The target is a DUF2732 family protein from Pectobacterium, possibly a single domain of it: DYMHMYKTVGQAMHRKGRNEIAQSMLSHAKAEAKADAHVSFSCRLNDLATHASIHELNNVEIIELLRQEADTFYNSRLDIQEAM

The starting design is a 93-residue minibinder: SVEDLRALISVAVQMYFWYKDFMFPDGEEDEEAEEAIREFLRHLFTIVRLALKQLLNSPELVKNAIEIARELLEDDPEVAEELIDVVYEAANN

This is the structural model for those sequences.
Amino acid sequence: DYMHMYKTVGQAMHRKGRNEIAQSMLSHAKAEAKADAHVSFSCRLNDLATHASIHELNNVEIIELLRQEADTFYNSRLDIQEAM
Amino acid sequence: SVEDLRALISVAVQMYFWYKDFMFPDGEEDEEAEEAIREFLRHLFTIVRLALKQLLNSPELVKNAIEIARELLEDDPEVAEELIDVVYEAANN
Repeated sequence: DYMHMYKTVGQAMHRKGRNEIAQSMLSHAKAEAKADAHVSFSCRLNDLATHASIHELNNVEIIELLRQEADTFYNSRLDIQEAM
Repeated sequence: SVEDLRALISVAVQMYFWYKDFMFPDGEEDEEAEEAIREFLRHLFTIVRLALKQLLNSPELVKNAIEIARELLEDDPEVAEELIDVVYEAANN
């Protein structure tokens, strides 16, 4: 049955194409999530530096803020990994 | 104090390791990875510098900061030298 075999090959090629598109979309989503995370981390550190400078925070206050930011960093890392 | 100095450098180094492991878990060291890490460190070391300006009030503490940086970044000598540059910059201001 050449007609049936020909359609089966076409269906297999369509499945392969859809899988390759899904892999490409997943790869782009992972790259976009990493880029967003980098921008977010950079903005947070810049805001923290500005806050510390404007408010003339002492070293103890700066160390505490960095520890809090490190905790936020870690939690955000887990959230991004789960989305990927 | 030496305790505050170690606390500051420790948390900064921990954030650097977490960032590197998260963004480049396979140990990627291509040019793109190096640029991203360098940009992250620039932001991080700006904050560290602010605290170091207050902490580095003696030549002995400058020496301690350098020793701590090399200790905690033993496997990353280029990053250790960047942090040491920040130590000298903070001490001069």

The site is mostly helical, running from target Lys34 to Ile80, with a loop at Leu57 and Asn58. The binder's first helix lies mainly along target residues 59 to 80, and its second along residues 38 to 62. All structures and changes in binding here come from prediction, not measurement. Each candidate is made from, and compared with, the current lead, initially the starting design.

Q: Binder Tyr19, in the first helix, hydrogen-bonds to target His38 and rests against Phe41. Would p.Tyr19Phe be a gain or a loss for binding?

A: A predicted loss, so it is dropped. Phe19 touches target His38 and Phe73 but has no hydroxyl for the hydrogen bond, and binder Glu39 also loses its bond to His38. The hydroxyl probably helps organize this polar patch.

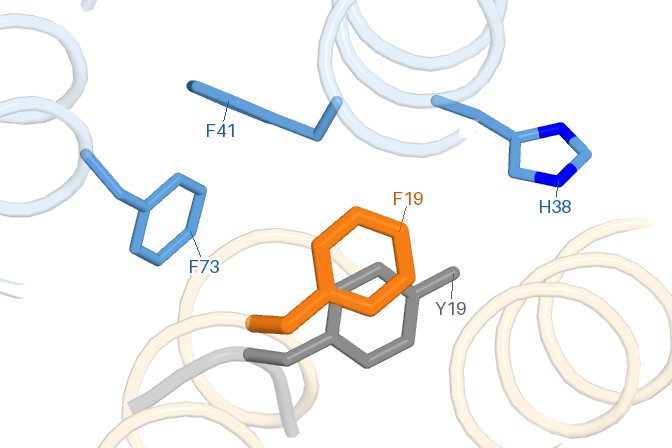
p.Tyr19Phe beside target His38, Phe41 and Phe73, with the old side chain gray, the new one orange and target residues blue, as in all close-ups. Each close-up shows one of several predicted models, with close polar atoms joined by dashes; only those that persist from model to model count as bonds in the text.

Q: Binder Asp4, early in the first helix, hydrogen-bonds to target Asn59. Does p.Asp4Asn render the binder less effective?

A: No, it is predicted to be more effective, and becomes the current lead. Asn4 makes the same bond without the negative charge, so the contacts alone do not explain the gain.

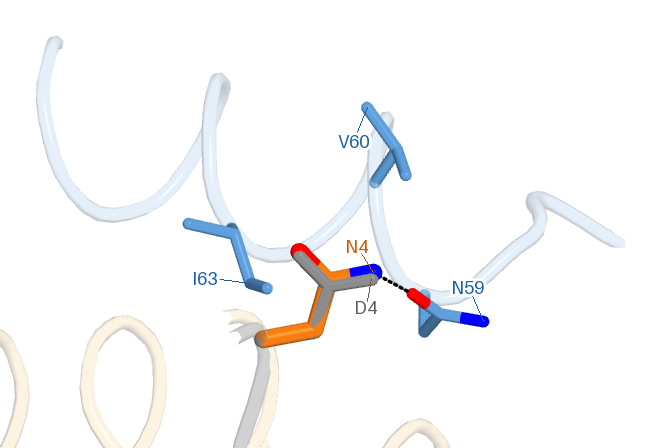
p.Asp4Asn near target Asn59, Val60 and Ile63.

Q: Binder Phe22, in the first helix, sits against target Ala37, Phe41, Arg77 and Ile80. Is p.Phe22Tyr a neutral change?

A: Yes, neutral in the prediction, and the lead stands. Tyr22 keeps target Phe41 and Arg77 but leaves Ala37 and Ile80, while binder Met23 picks up target His38. The added hydroxyl finds no evident partner.

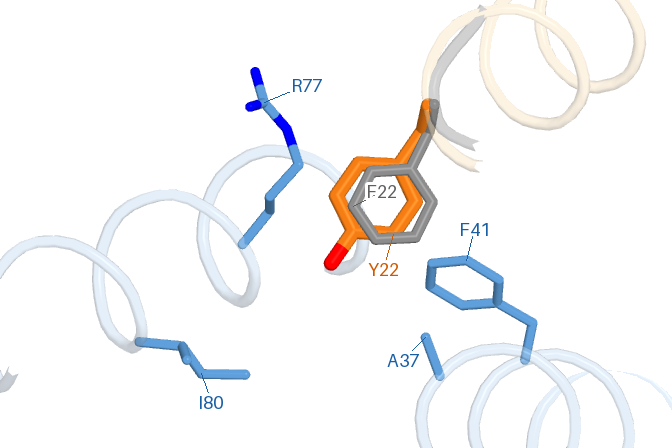
p.Phe22Tyr among target Ala37, Phe41, Arg77 and Ile80.

Q: In the binder's first helix, Ala7 touches target Ile63. In its second, His43 meets target Ser42 and Leu45, Ile47 meets Leu45, Leu48, Ala49 and Leu66, and Leu55 meets Asn59. If p.Ala7Glu, p.His43Lys, p.Ile47Val and p.Leu55Met were made together, would binding suffer?

A: No, predicted binding improves, and all four enter the current lead. Glu7 adds a salt bridge to target Arg67, and Lys43 extends to Asn46. The smaller Val47 keeps Leu48 and Ala49, and Met55 stays on Asn59. Binder Leu44 gains target Leu66, while binder Asn4 loses its hydrogen bond. The new charge pair may help, but no single mutation can be credited.

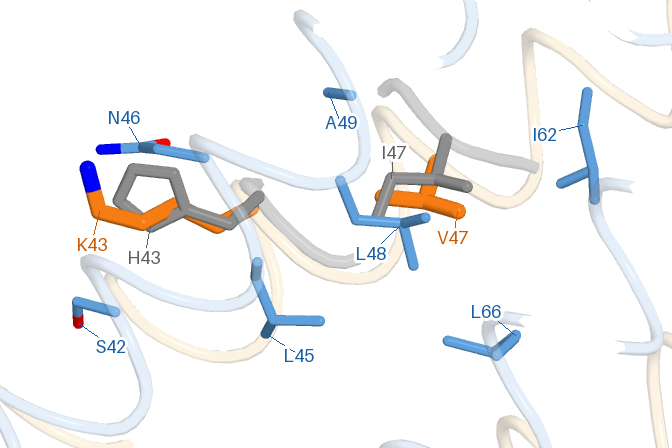
p.Ile47Val and p.His43Lys facing target Ser42, Leu45, Asn46, Leu48, Ala49 and Leu66.

Q: Binder Glu7 pairs with target Arg67 and, like binder Leu8, touches Ile63. In the second helix, Glu39 hydrogen-bonds to target His38, and Phe40 lies on Leu45. Could p.Glu7Leu, p.Leu8Phe, p.Glu39Ile and p.Phe40Leu together weaken the interaction?

A: Yes, the prediction is far weaker, and the set is discarded. No reliable bound arrangement emerges, so new contacts cannot be read. Replacing two polar partners with hydrocarbon could contribute, as could crowding from Phe8.

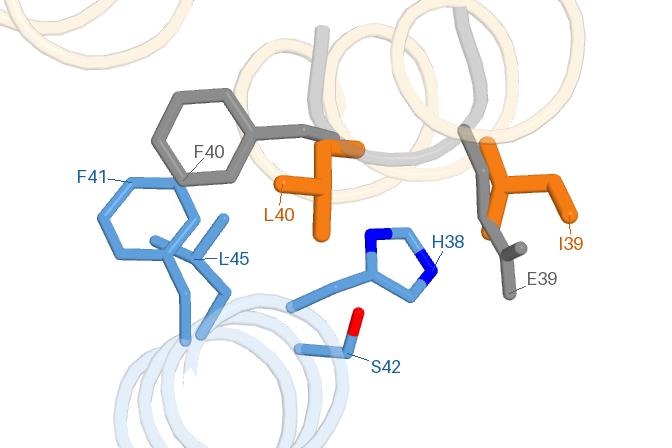
p.Phe40Leu and p.Glu39Ile near target His38, Phe41, Ser42 and Leu45.

Q: Binder Glu7 contacts target Ile63 and Arg67, loop residue Pro25 grazes target Lys34, and Phe40 and Leu50 touch target Leu45 and Ala49, respectively. In which direction do p.Glu7Ala, p.Pro25Leu, p.Phe40Arg and p.Leu50Ala together push binding?

A: Sharply downward in the prediction, so none is kept. The model cannot place this binder with confidence. A charged arginine beside hydrophobic target Leu45 is a plausible cause, though the other mutations may share the blame.

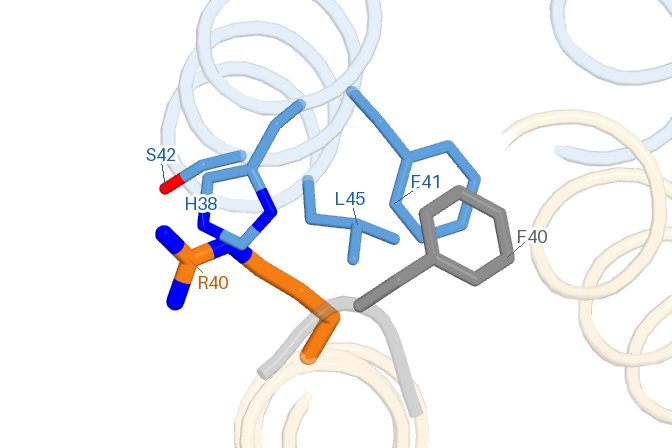
p.Phe40Arg near target His38, Phe41, Ser42 and Leu45.

Q: Binder Glu39 leans on target His38 and hydrogen-bonds to it. Would p.Glu39Asp be a gain or a loss?

A: Neither, by prediction, and Glu39 stays. Asp39 bonds to both target His38 and Ser42, suggesting that a shorter carboxylate reaches well enough. An extra hydrogen bond need not bring a gain.

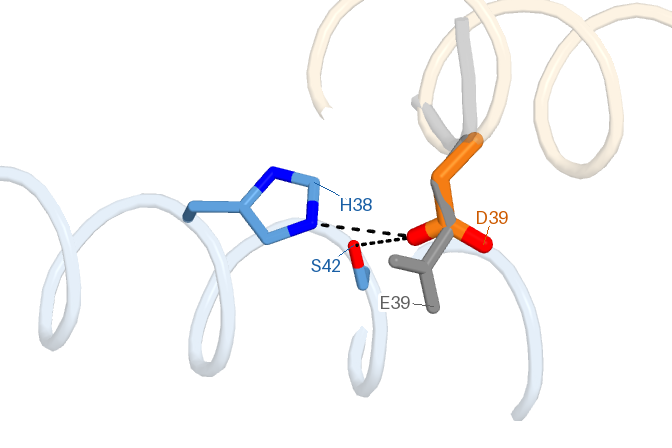
p.Glu39Asp beside target His38 and Ser42.

Q: Binder Glu28 lies in the loop between the first two helices, with no lasting target contact. Does p.Glu28Asp make the binder less effective?

A: No, it is predicted to be equally effective, and is not adopted. Asp28 keeps the charge and likewise stays clear of the target.

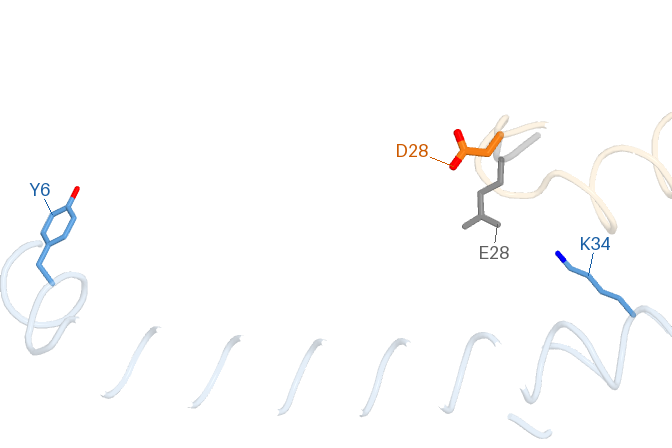
p.Glu28Asp with target Tyr6 and Lys34.

Q: Binder Lys43 lies across target Ser42, Leu45 and Asn46. Is p.Lys43Gln neutral as far as binding goes?

A: Yes, it is computed to be neutral, and Lys43 remains. Gln43 still covers target Ser42 and Leu45, giving up Asn46 but hydrogen-bonding to Ser42. A positive charge seems unnecessary here.

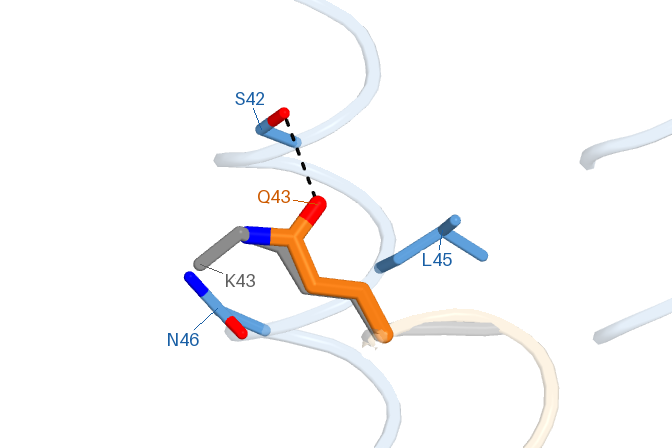
p.Lys43Gln against target Ser42, Leu45 and Asn46.

Q: Binder Phe40 rests its ring on target Leu45. If p.Phe40Ile were made, would binding suffer?

A: No, modelled binding improves, giving a new current lead. Ile40 nestles against target His38, Phe41 and Ser42. Binder Tyr19 gains target Phe41, and binder Glu39 and Lys43 both bond to target Ser42, although binder Leu44 leaves Leu66. The compact, branched side chain probably lets its neighbours settle closer. Leucine here was tried only alongside other mutations, so its own effect is unknown.

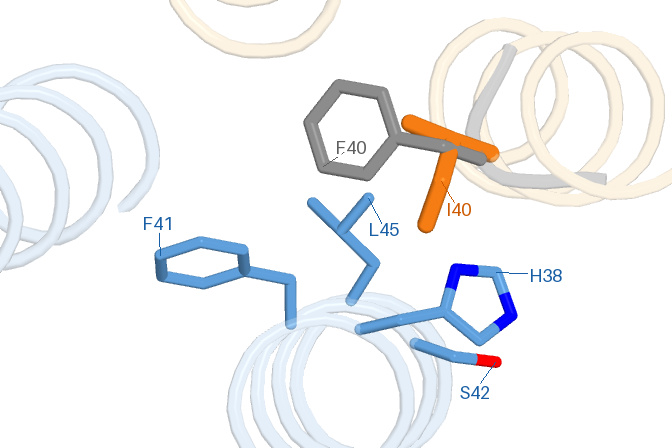
p.Phe40Ile facing target His38, Phe41, Ser42 and Leu45.

Q: Pro25, in the binder's loop, only brushes target Lys34. Could p.Pro25Ala weaken the interaction?

A: Unlikely; the prediction stays similar, and Pro25 is retained. Ala25 makes a backbone hydrogen bond to target Lys34, and binder Asp26 and Glu28 form salt bridges with target Lys30 and Lys34, respectively. Such exposed pairs may earn little in competition with water.

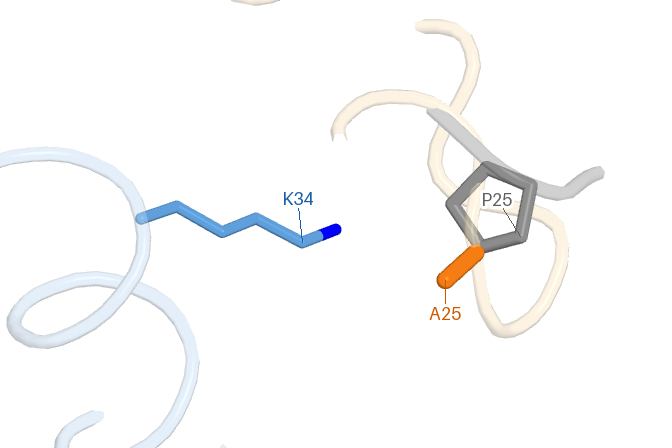
p.Pro25Ala beside target Lys34.

Q: With Ile40 next door, binder Glu39 now hydrogen-bonds to both target His38 and Ser42. In which direction does p.Glu39Asp push binding in this setting?

A: Nowhere; predicted binding stays put, as does the lead. Asp39 preserves both bonds, so either acid appears to serve.

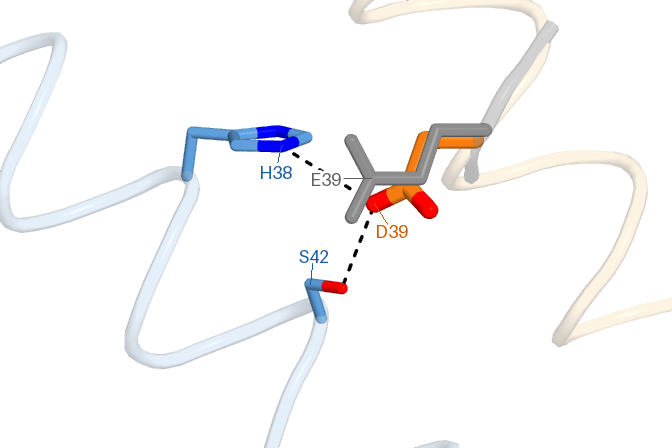
p.Glu39Asp in the Ile40 lead, beside target His38 and Ser42.

Q: Binder Val11, in the first helix, sits against target Leu66 and Arg67. Would p.Val11Thr be a gain or a loss?

A: Neither is predicted, and Val11 stays. Threonine has nearly the same branched shape and touches the same two residues, suggesting that fit matters more here than a purely hydrophobic surface.

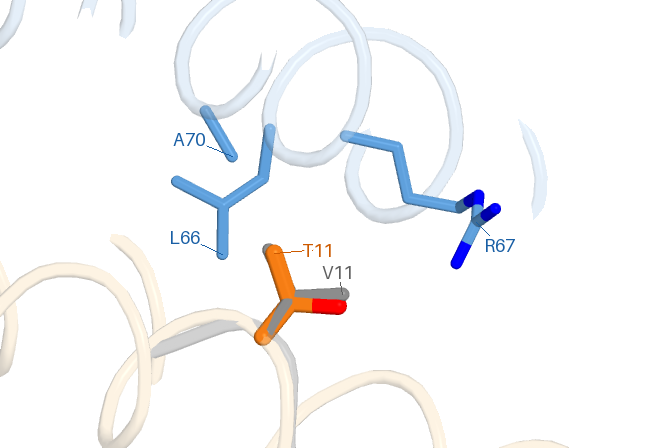
p.Val11Thr near target Leu66, Arg67 and Ala70.

Q: Binder Glu28 still has no stable partner on the target. Does p.Glu28Asp render the Ile40 lead less effective?

A: No, the computed binding is about equal, and the lead is unchanged. Asp28 also makes no lasting contact, so shortening this acid probably leaves the interface undisturbed.

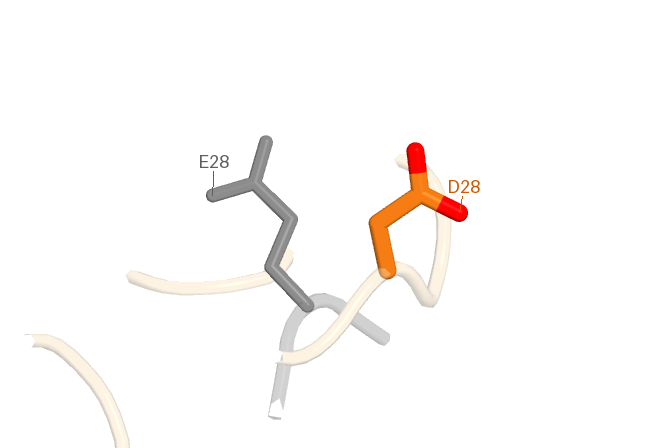
p.Glu28Asp in the Ile40 lead, with no target residue near enough to draw.

Q: Binder Val11 touches target Leu66 and Arg67, and Ala12 skims Leu66. Binder Phe22 meets target Ala37, Phe73, Arg77 and Ile80, while Lys43 bonds to target Ser42 and touches Leu45 and Asn46. Is combining p.Val11Trp, p.Ala12Val, p.Phe22Ile and p.Lys43His a neutral change?

A: No, it is predicted to be strongly detrimental, and is set aside. Trp11 reaches target Leu48 and bonds to the backbone of Leu66, but Val12 makes no lasting contact. Ile22 loses Ala37 and Phe73, and His43 loses Asn46 and the Ser42 bond. Binder Leu8 leaves target Ile63, and binder Met15 trades Leu66 and Glu69 for Phe73. The bulky tryptophan may displace the first helix, though its effect is not isolated.

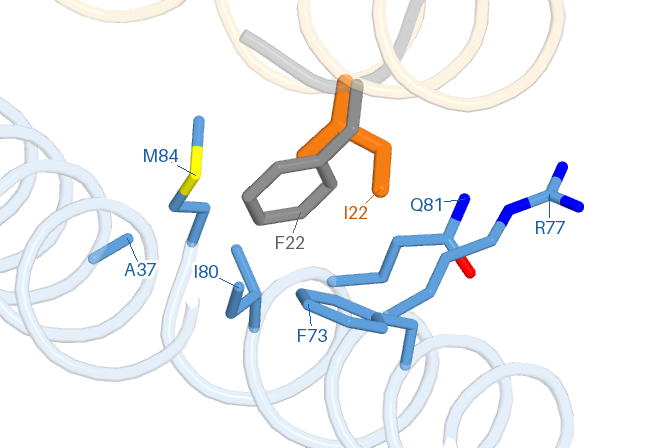
p.Phe22Ile among target Ala37, Phe73, Arg77 and Ile80.

Q: Binder Gln54, in the second helix, hydrogen-bonds to the backbone of target Leu57 and Asn59 and touches Asn58. If p.Gln54Asp were made, would binding suffer?

A: No, it is expected to hold steady, and Gln54 is kept. The shorter Asp54 contacts only target Asn59, with a hydrogen bond that apparently suffices.

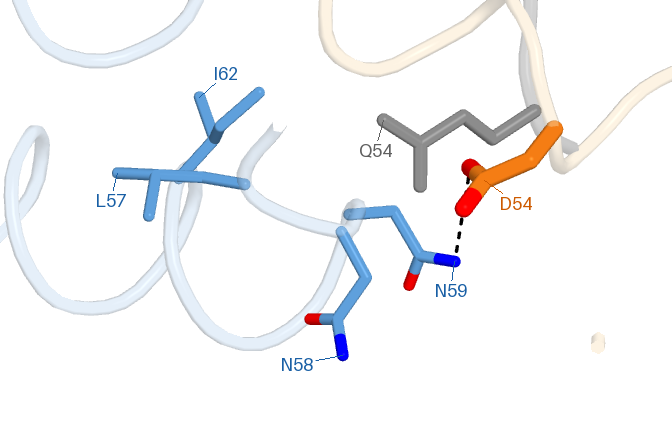
p.Gln54Asp beside target Leu57, Asn58 and Asn59.

The best design carries p.Asp4Asn, p.Ala7Glu, p.Phe40Ile, p.His43Lys, p.Ile47Val and p.Leu55Met. It has a confidently modelled interface and is predicted to bind far better than the start: SVENLRELISVAVQMYFWYKDFMFPDGEEDEEAEEAIREILRKLFTVVRLALKQMLNSPELVKNAIEIARELLEDDPEVAEELIDVVYEAANN

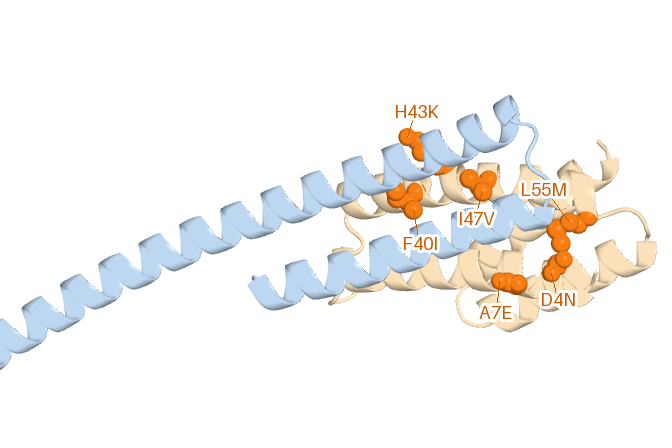
The final complex, with the target pale blue, the binder pale orange and side chains that differ from the start as orange spheres.

For this target, the predictions favor hydrophobic contact along both binder helices. In the first, Leu8, Val11 and Met15 cover the target from Ile63 to Ala70, and aromatic Trp18 and Phe22 gather around target Phe73. Position 11 accepts small, branched valine or threonine, and position 22 accepts either phenylalanine or tyrosine. In the second helix, isoleucine is favored over phenylalanine at 40, while Leu44, Val47 and Leu50 cover target Leu45, Leu48 and Ala49.

They also favor polar partners around target His38 and Ser42: tyrosine at binder position 19, either acid at 39, and lysine or glutamine at 43. Near target Asn59, asparagine is preferred to aspartate at binder position 4, and glutamine or aspartate serves at 54. Glu7 arrived in a favorable group, but its salt bridge is absent from the final model, and extra salt bridges from the binder's loop bring no predicted gain.

The clearest thing to avoid is removing the Tyr19 hydroxyl. Bulk at 8 or 11, a hydrophobic residue at 39, arginine at 40 and loss of the ring at 22 also call for caution, though each was seen only within a group of mutations predicted to bind much worse.